Side-chain edits to a nanobody designed against a PadR family regulator

Target, a PadR family transcriptional regulator from an Acidobacteriota bacterium: MTEPYLGEFEQTVLLAILRVGDDAYAIPILDQIHEHTGRRVARGALYTALDRLEAKGCLRSRVGEPLAERGGRARRYYTVTPGALRALKQARASLLRLWRGLEARLDSKS

Starting binder, a 126-residue nanobody (VHH): QVQLQESGGGLVMTGGSLRLSCAVSGRTDSVALMAWFRQAPGKEREFVSGMDFLFGTTYSADSVKDRFTISRDKTKNTVYLQMNSLKPEDTAVYYCAAGLGFFRRGIRDEKHYDYWGQGTQVTVSS

The site on the target spans strand residues R60, R62, T79 and V80, helix residues P82, L85 and R86, and the loop around D22. The binder's CDR3 covers the strands and loop, while CDR1 meets the helix. Numbering is sequential along each chain and follows no antibody scheme. All structures and binding effects are computed estimates that await experimental confirmation. Each variant edits the best design so far, initially the starting binder.

In the R27->G/L54->I variant, predicted recognition of the target is poorer than in the starting design. Binder R27 in CDR1 originally rests against target M1, near the like-charged target R86, and binder L54 in CDR2 grazes target L85. The variant has no reliable pose, and the effects of the two edits cannot be separated.

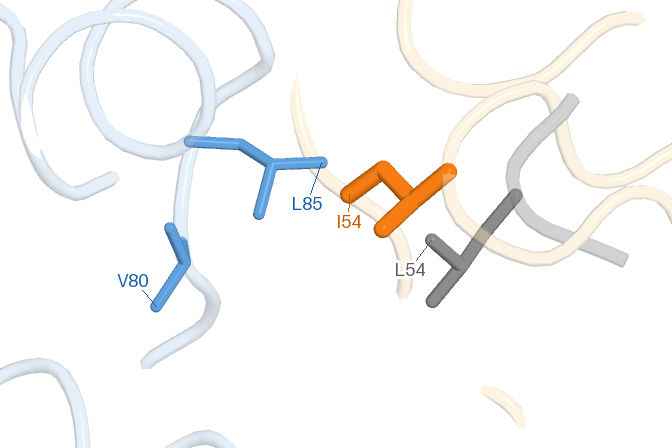
L54->I beside target V80 and L85, with the old side chain gray, the new one orange and target residues blue. Each close-up shows one of several predicted models, with close polar atoms joined by dashes; only those that persist from model to model count as bonds in the text.

The computed change in binding for A32->W is a decrease. Binder A32 in CDR1 sits against target P82, whereas the tryptophan variant cannot be placed with confidence. A space that suits a methyl group may be too tight for an indole ring.

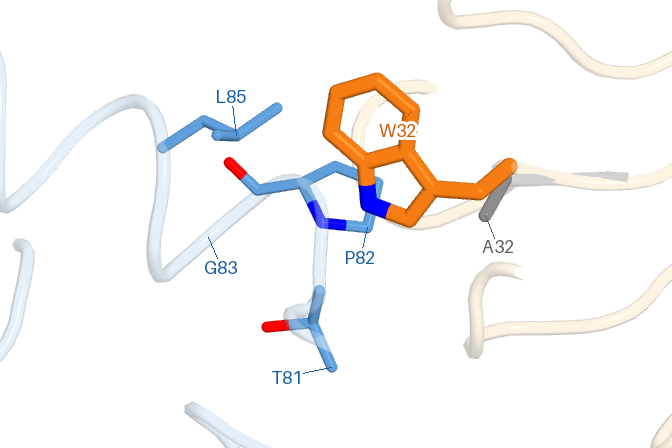
A32->W laid onto the earlier pose, with target T81, P82, G83 and L85.

When G101->L is tried, modelled binding drops. Binder G101 in CDR3 lightly touches target R60, T79 and V80, and no dependable pose emerges with leucine. The loop probably needs the small size or backbone freedom of glycine to lie against these strands.

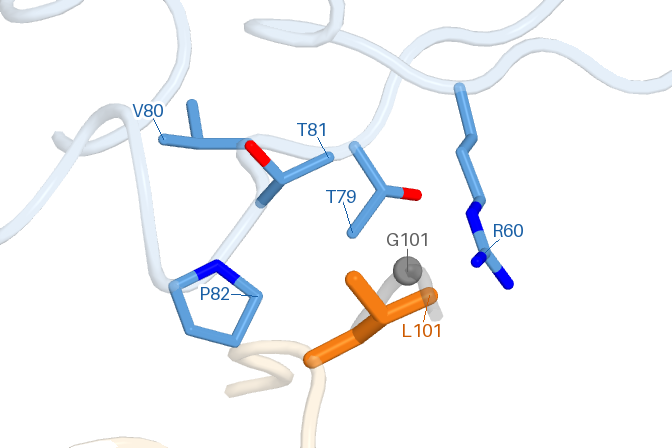
G101->L with target R60, T79, V80, T81 and P82.

With R105->D in place, the target is predicted to be engaged better than by the starting design, and the edit is carried forward. Binder R105 in CDR3 forms salt bridges with target D22 and D23. D105 gives these up and makes a backbone hydrogen bond to target D22, despite their like charges, so local charge pairing does not explain the gain.

The benefit may come from a resettled interface. Binder R104 gains a hydrogen bond to the backbone of target V20, binder L54 closes on target L85, and binder F103 exchanges contact with target R60 and S61 for target D22. Binder R27 also no longer lies close to the positive charge of target R86.

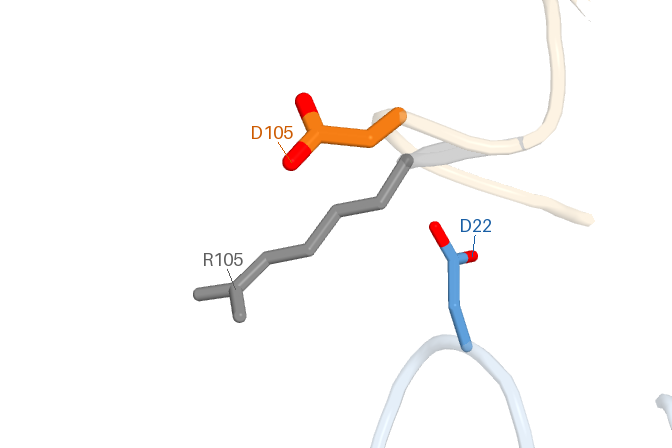
R105->D beside target D22, with the old binder laid onto the new pose.

The prediction for S30->T is essentially unaltered binding, and the edit is not kept. Serine and threonine at this CDR1 position both just brush target P82, so the added methyl group appears to find little to pack against.

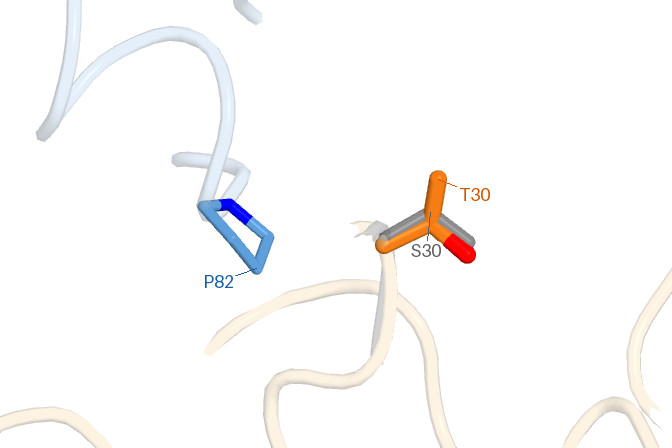
S30->T beside target P82.

In the F102->T/D105->S variant, predicted recognition is far poorer than in the best design so far. Binder F102 in CDR3 makes backbone hydrogen bonds to target T79 and V80 and lies against target T81, P82 and L85. The variant has no trustworthy pose. Loss of the aromatic ring is a plausible cause, although the edit beside target D22 may contribute.

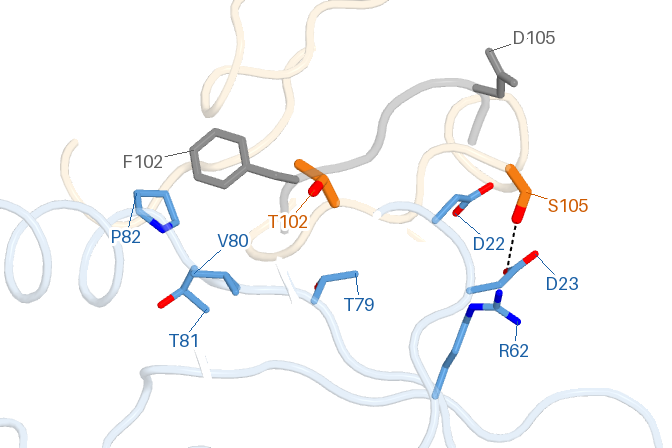
F102->T/D105->S with target D22, D23, T79, V80 and P82.

For F102->K/K111->T, the computed change in binding is a large decrease. Removing the charge of binder K111 in CDR3 might ease repulsion from target R62, but the other edit puts a charge where F102 meets nonpolar target P82 and L85. That mismatch may dominate, though the variant's placement is uncertain and neither edit is tested alone.

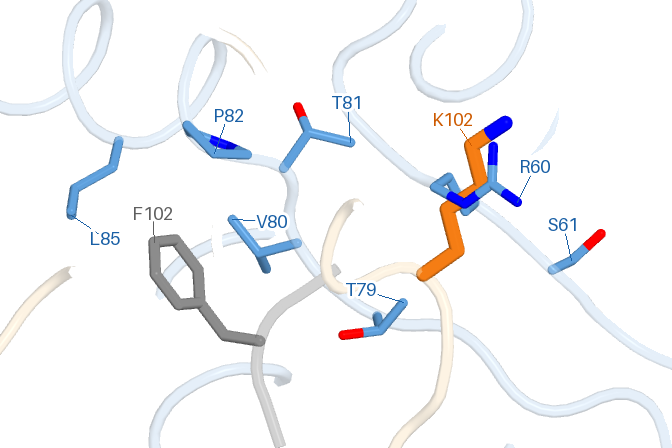
F102->K laid onto the earlier pose, with target T79, V80, T81, P82 and L85.

On trying D114->L, modelled binding falls. Binder D114 in CDR3 forms a salt bridge with target R60, while leucine makes no lasting target contact. The salt bridge between binder D29 and target R86 also disappears. A nonpolar side chain seems a poor neighbor for the charged tip of target R60.

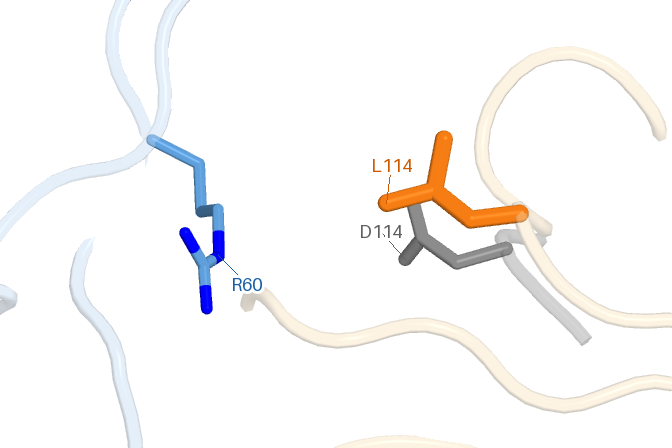
D114->L beside target R60.

With A32->I/D105->E in place, the target is expected to be engaged far worse than by the best design so far. Both edits enlarge binder residues already in contact, A32 with target P82 and D105 with target D22, and no convincing pose results. Crowding at position 32 would agree with the tryptophan variant, but the longer acid could also add repulsion from target D22.

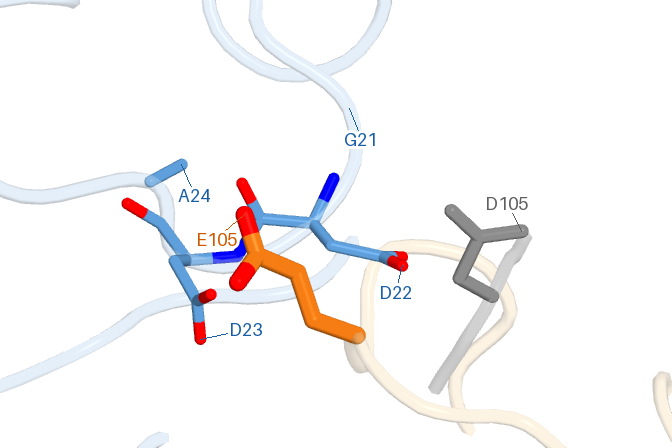
D105->E laid onto the earlier pose, with target G21, D22, D23 and A24.

The prediction for S30->F/K111->G is severely impaired binding. Binder S30 only skims target P82, and binder K111 lies near target R62; the contacts of their replacements are unresolved. A bulky ring beside the helix or a more flexible CDR3 could be responsible, but the contacts do not settle this.

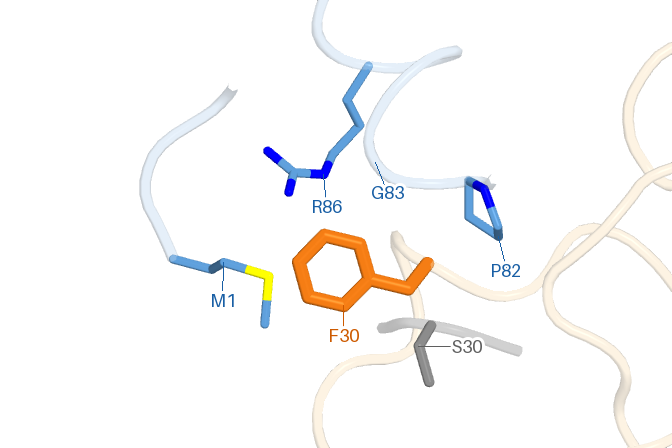
S30->F with target M1, P82, G83 and R86.

In the L100->Y/D114->S variant, computed recognition is much poorer than in the best design so far. Both CDR3 residues engage target R60, L100 through packing and D114 through its salt bridge. The variant cannot be positioned reliably, perhaps because the shape and the charge facing this arginine change together.

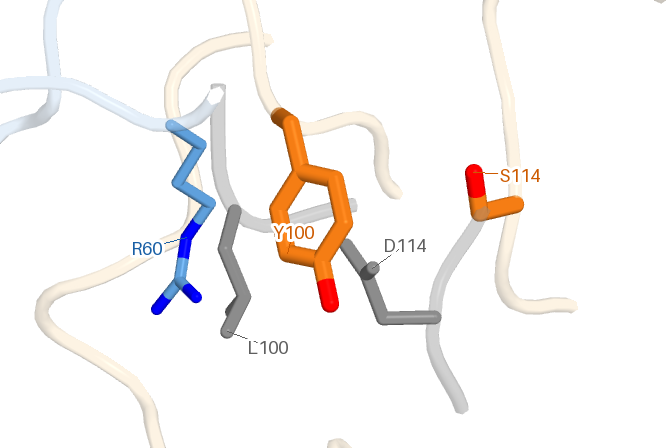
L100->Y/D114->S beside target R60.

The computed change in binding for F102->W/F103->Y is a large increase, and both edits are carried forward. Binder W102 retains the backbone hydrogen bonds to target T79 and V80, but packs against target L18 and G21 instead of T81, P82 and L85. Binder Y103 stays against target T79 and loses the contact F103 had with target D22.

In CDR2, binder L54 now reaches target P82 and binder F55 meets target L18 and L85, while in CDR1 binder D29 loses its salt bridge with target R86. Broader coverage of the nonpolar surface probably outweighs that loss, although neither edit can be credited individually.

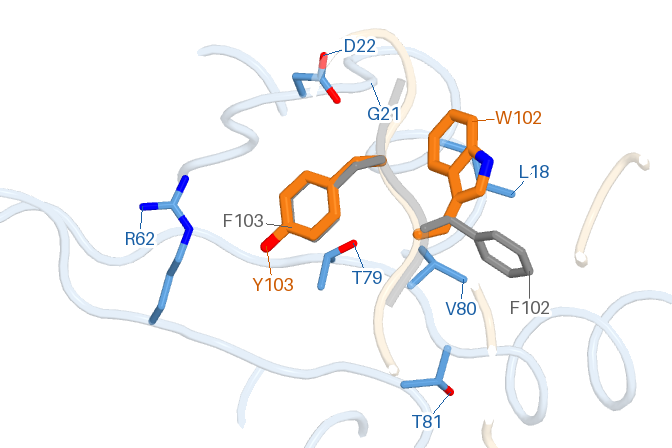
F102->W/F103->Y with target L18, G21, D22, T79 and V80.

When L54->F is tried, modelled binding rises, and the edit joins the best design so far. Binder L54 touches target P82 and L85. Phenylalanine keeps these contacts and extends to target L18, V80 and T81. Binder F55 loses its hold on target L18 and L85, and binder R104 settles against target G21. The larger, flat ring appears to cover this mostly hydrophobic patch better than L54 and F55 did together.

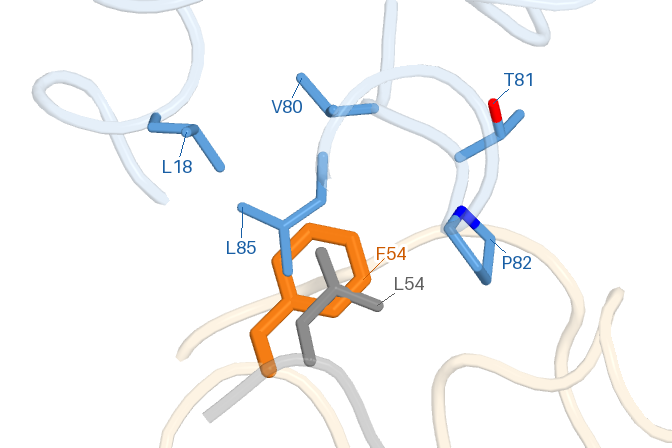
L54->F with target L18, V80, T81, P82 and L85.

With S30->N/G101->V in place, predicted engagement of the target is far worse than for the best design so far. Binder S30 makes only glancing contact with target P82, as binder G101 does with the target strands, and the variant lacks a dependable pose. Given the earlier leucine result, a side chain at position 101 is the likelier problem, though asparagine may play a part.

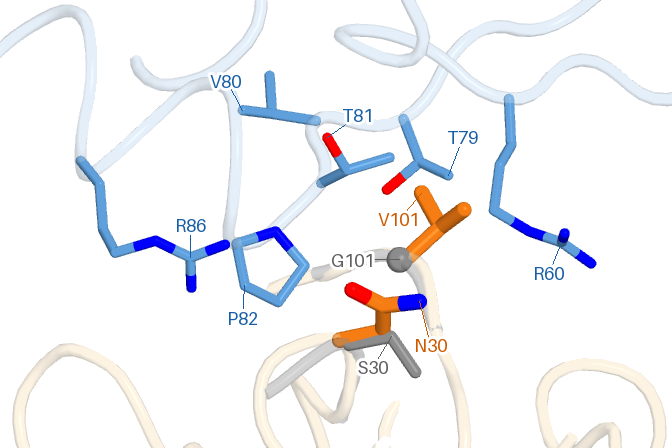
S30->N/G101->V laid onto the earlier pose, with target R60, T79, V80, P82 and R86.

The prediction for F54->Y/G106->N is greatly impaired binding. Binder F54 occupies the patch around target L18, V80 and L85, and binder G106 in CDR3 makes a backbone hydrogen bond to target D22. No clear binding mode remains. Burying a hydroxyl group may be costly, asparagine may distort the loop, or both.

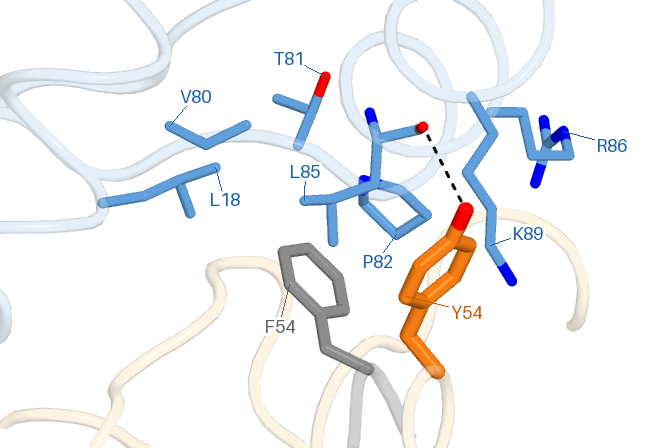
F54->Y with target L18, V80, T81, P82 and L85.

In the S30->T variant, now made on the design carrying F54, W102 and Y103, predicted recognition is about equal to that of the best design so far. Threonine again only grazes target P82, as serine does, and the edit is not kept.

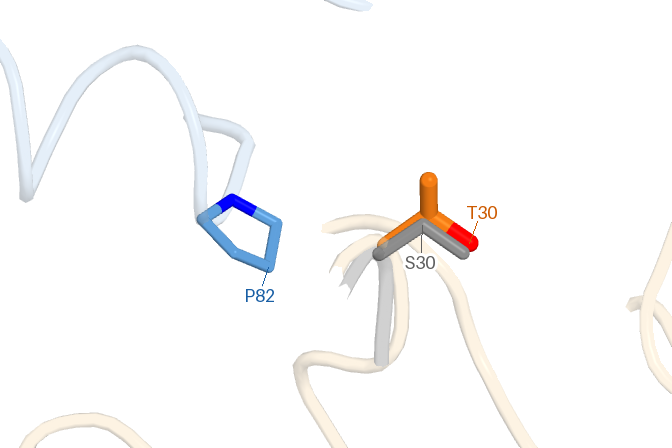
S30->T next to target P82.

Computed binding shows no appreciable change for L33->I, so leucine stays. Neither isomer makes a persistent target contact from this CDR1 position, which is consistent with the neutral result.

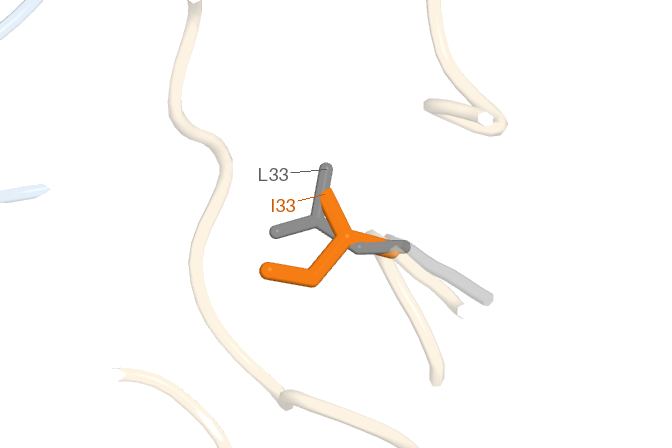
L33->I, with no target residue close enough to be drawn.

When S30->T/L33->I is tried, modelled binding holds about steady, and the pair is not carried forward. Binder position 30 remains at the fringe of target P82 and position 33 still has no stable target contact, giving no sign that the edits cooperate.

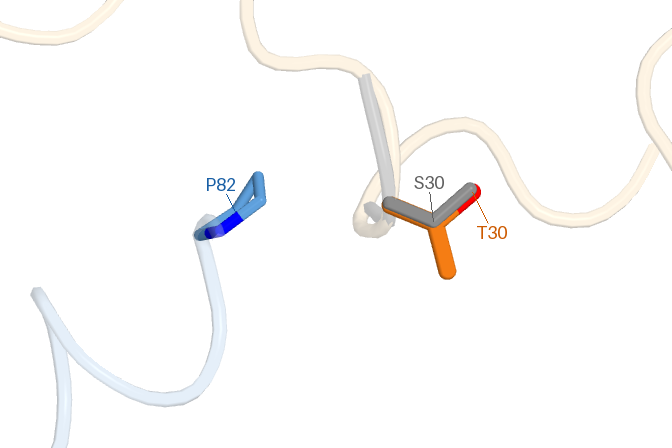
S30->T, from the S30->T/L33->I variant, beside target P82.

With D114->N in place, the target is predicted to be engaged about as well as by the best design so far, and aspartate is retained. The salt bridge with target R60 gives way to a faint contact, so the ion pair appears dispensable in this design. The contrast with leucine suggests that polarity matters more than charge here, although the two edits are made on different backgrounds.

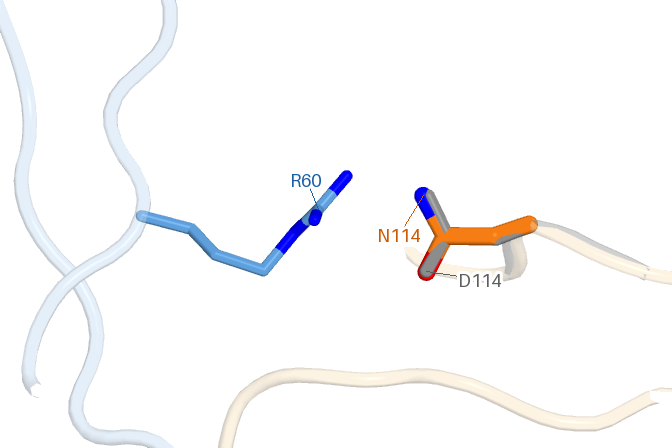
D114->N beside target R60.

The best design overall carries L54->F/F102->W/F103->Y/R105->D. It is predicted to bind far better than the starting design, and its interface is modelled with confidence.

Final sequence: QVQLQESGGGLVMTGGSLRLSCAVSGRTDSVALMAWFRQAPGKEREFVSGMDFFFGTTYSADSVKDRFTISRDKTKNTVYLQMNSLKPEDTAVYYCAAGLGWYRDGIRDEKHYDYWGQGTQVTVSS

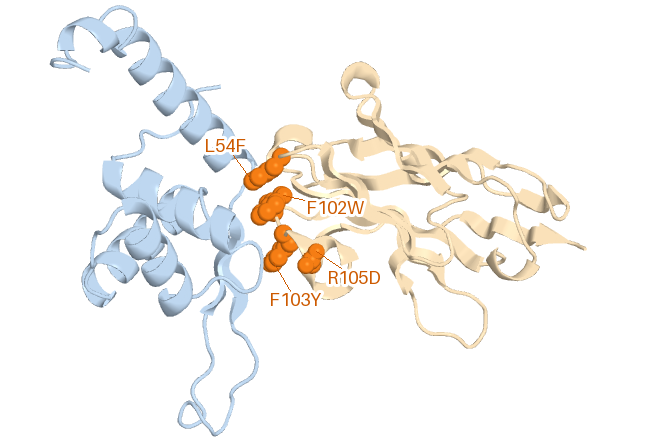
The whole final complex, with the target pale blue, the binder pale orange and the side chains that differ from the start as orange spheres.

For this target, the predictions favor aromatic packing on the surface around target L18, V80, P82 and L85, supported by backbone hydrogen bonds from CDR3. Phenylalanine is preferred to leucine at binder position 54. Binder W102 and Y103 are favored as a pair, with the backbone of W102 bonded to target T79 and V80. Binder residues 104 to 106 hold the loop at target D22 through backbone hydrogen bonds, and aspartate is preferred to arginine at 105 despite the nearby negative charge. Target R60 is served by binder L100 and by aspartate or asparagine at binder position 114.

The predictions also favor keeping binder A32 and G101 small, and they disfavor leucine at 114. Small polar or charged residues at 102, tyrosine at 54 or 100, and replacement of binder G106 or K111 all call for caution, though that evidence comes only from paired edits. Conservative edits at binder positions 30 and 33 are tolerated but bring no predicted gain.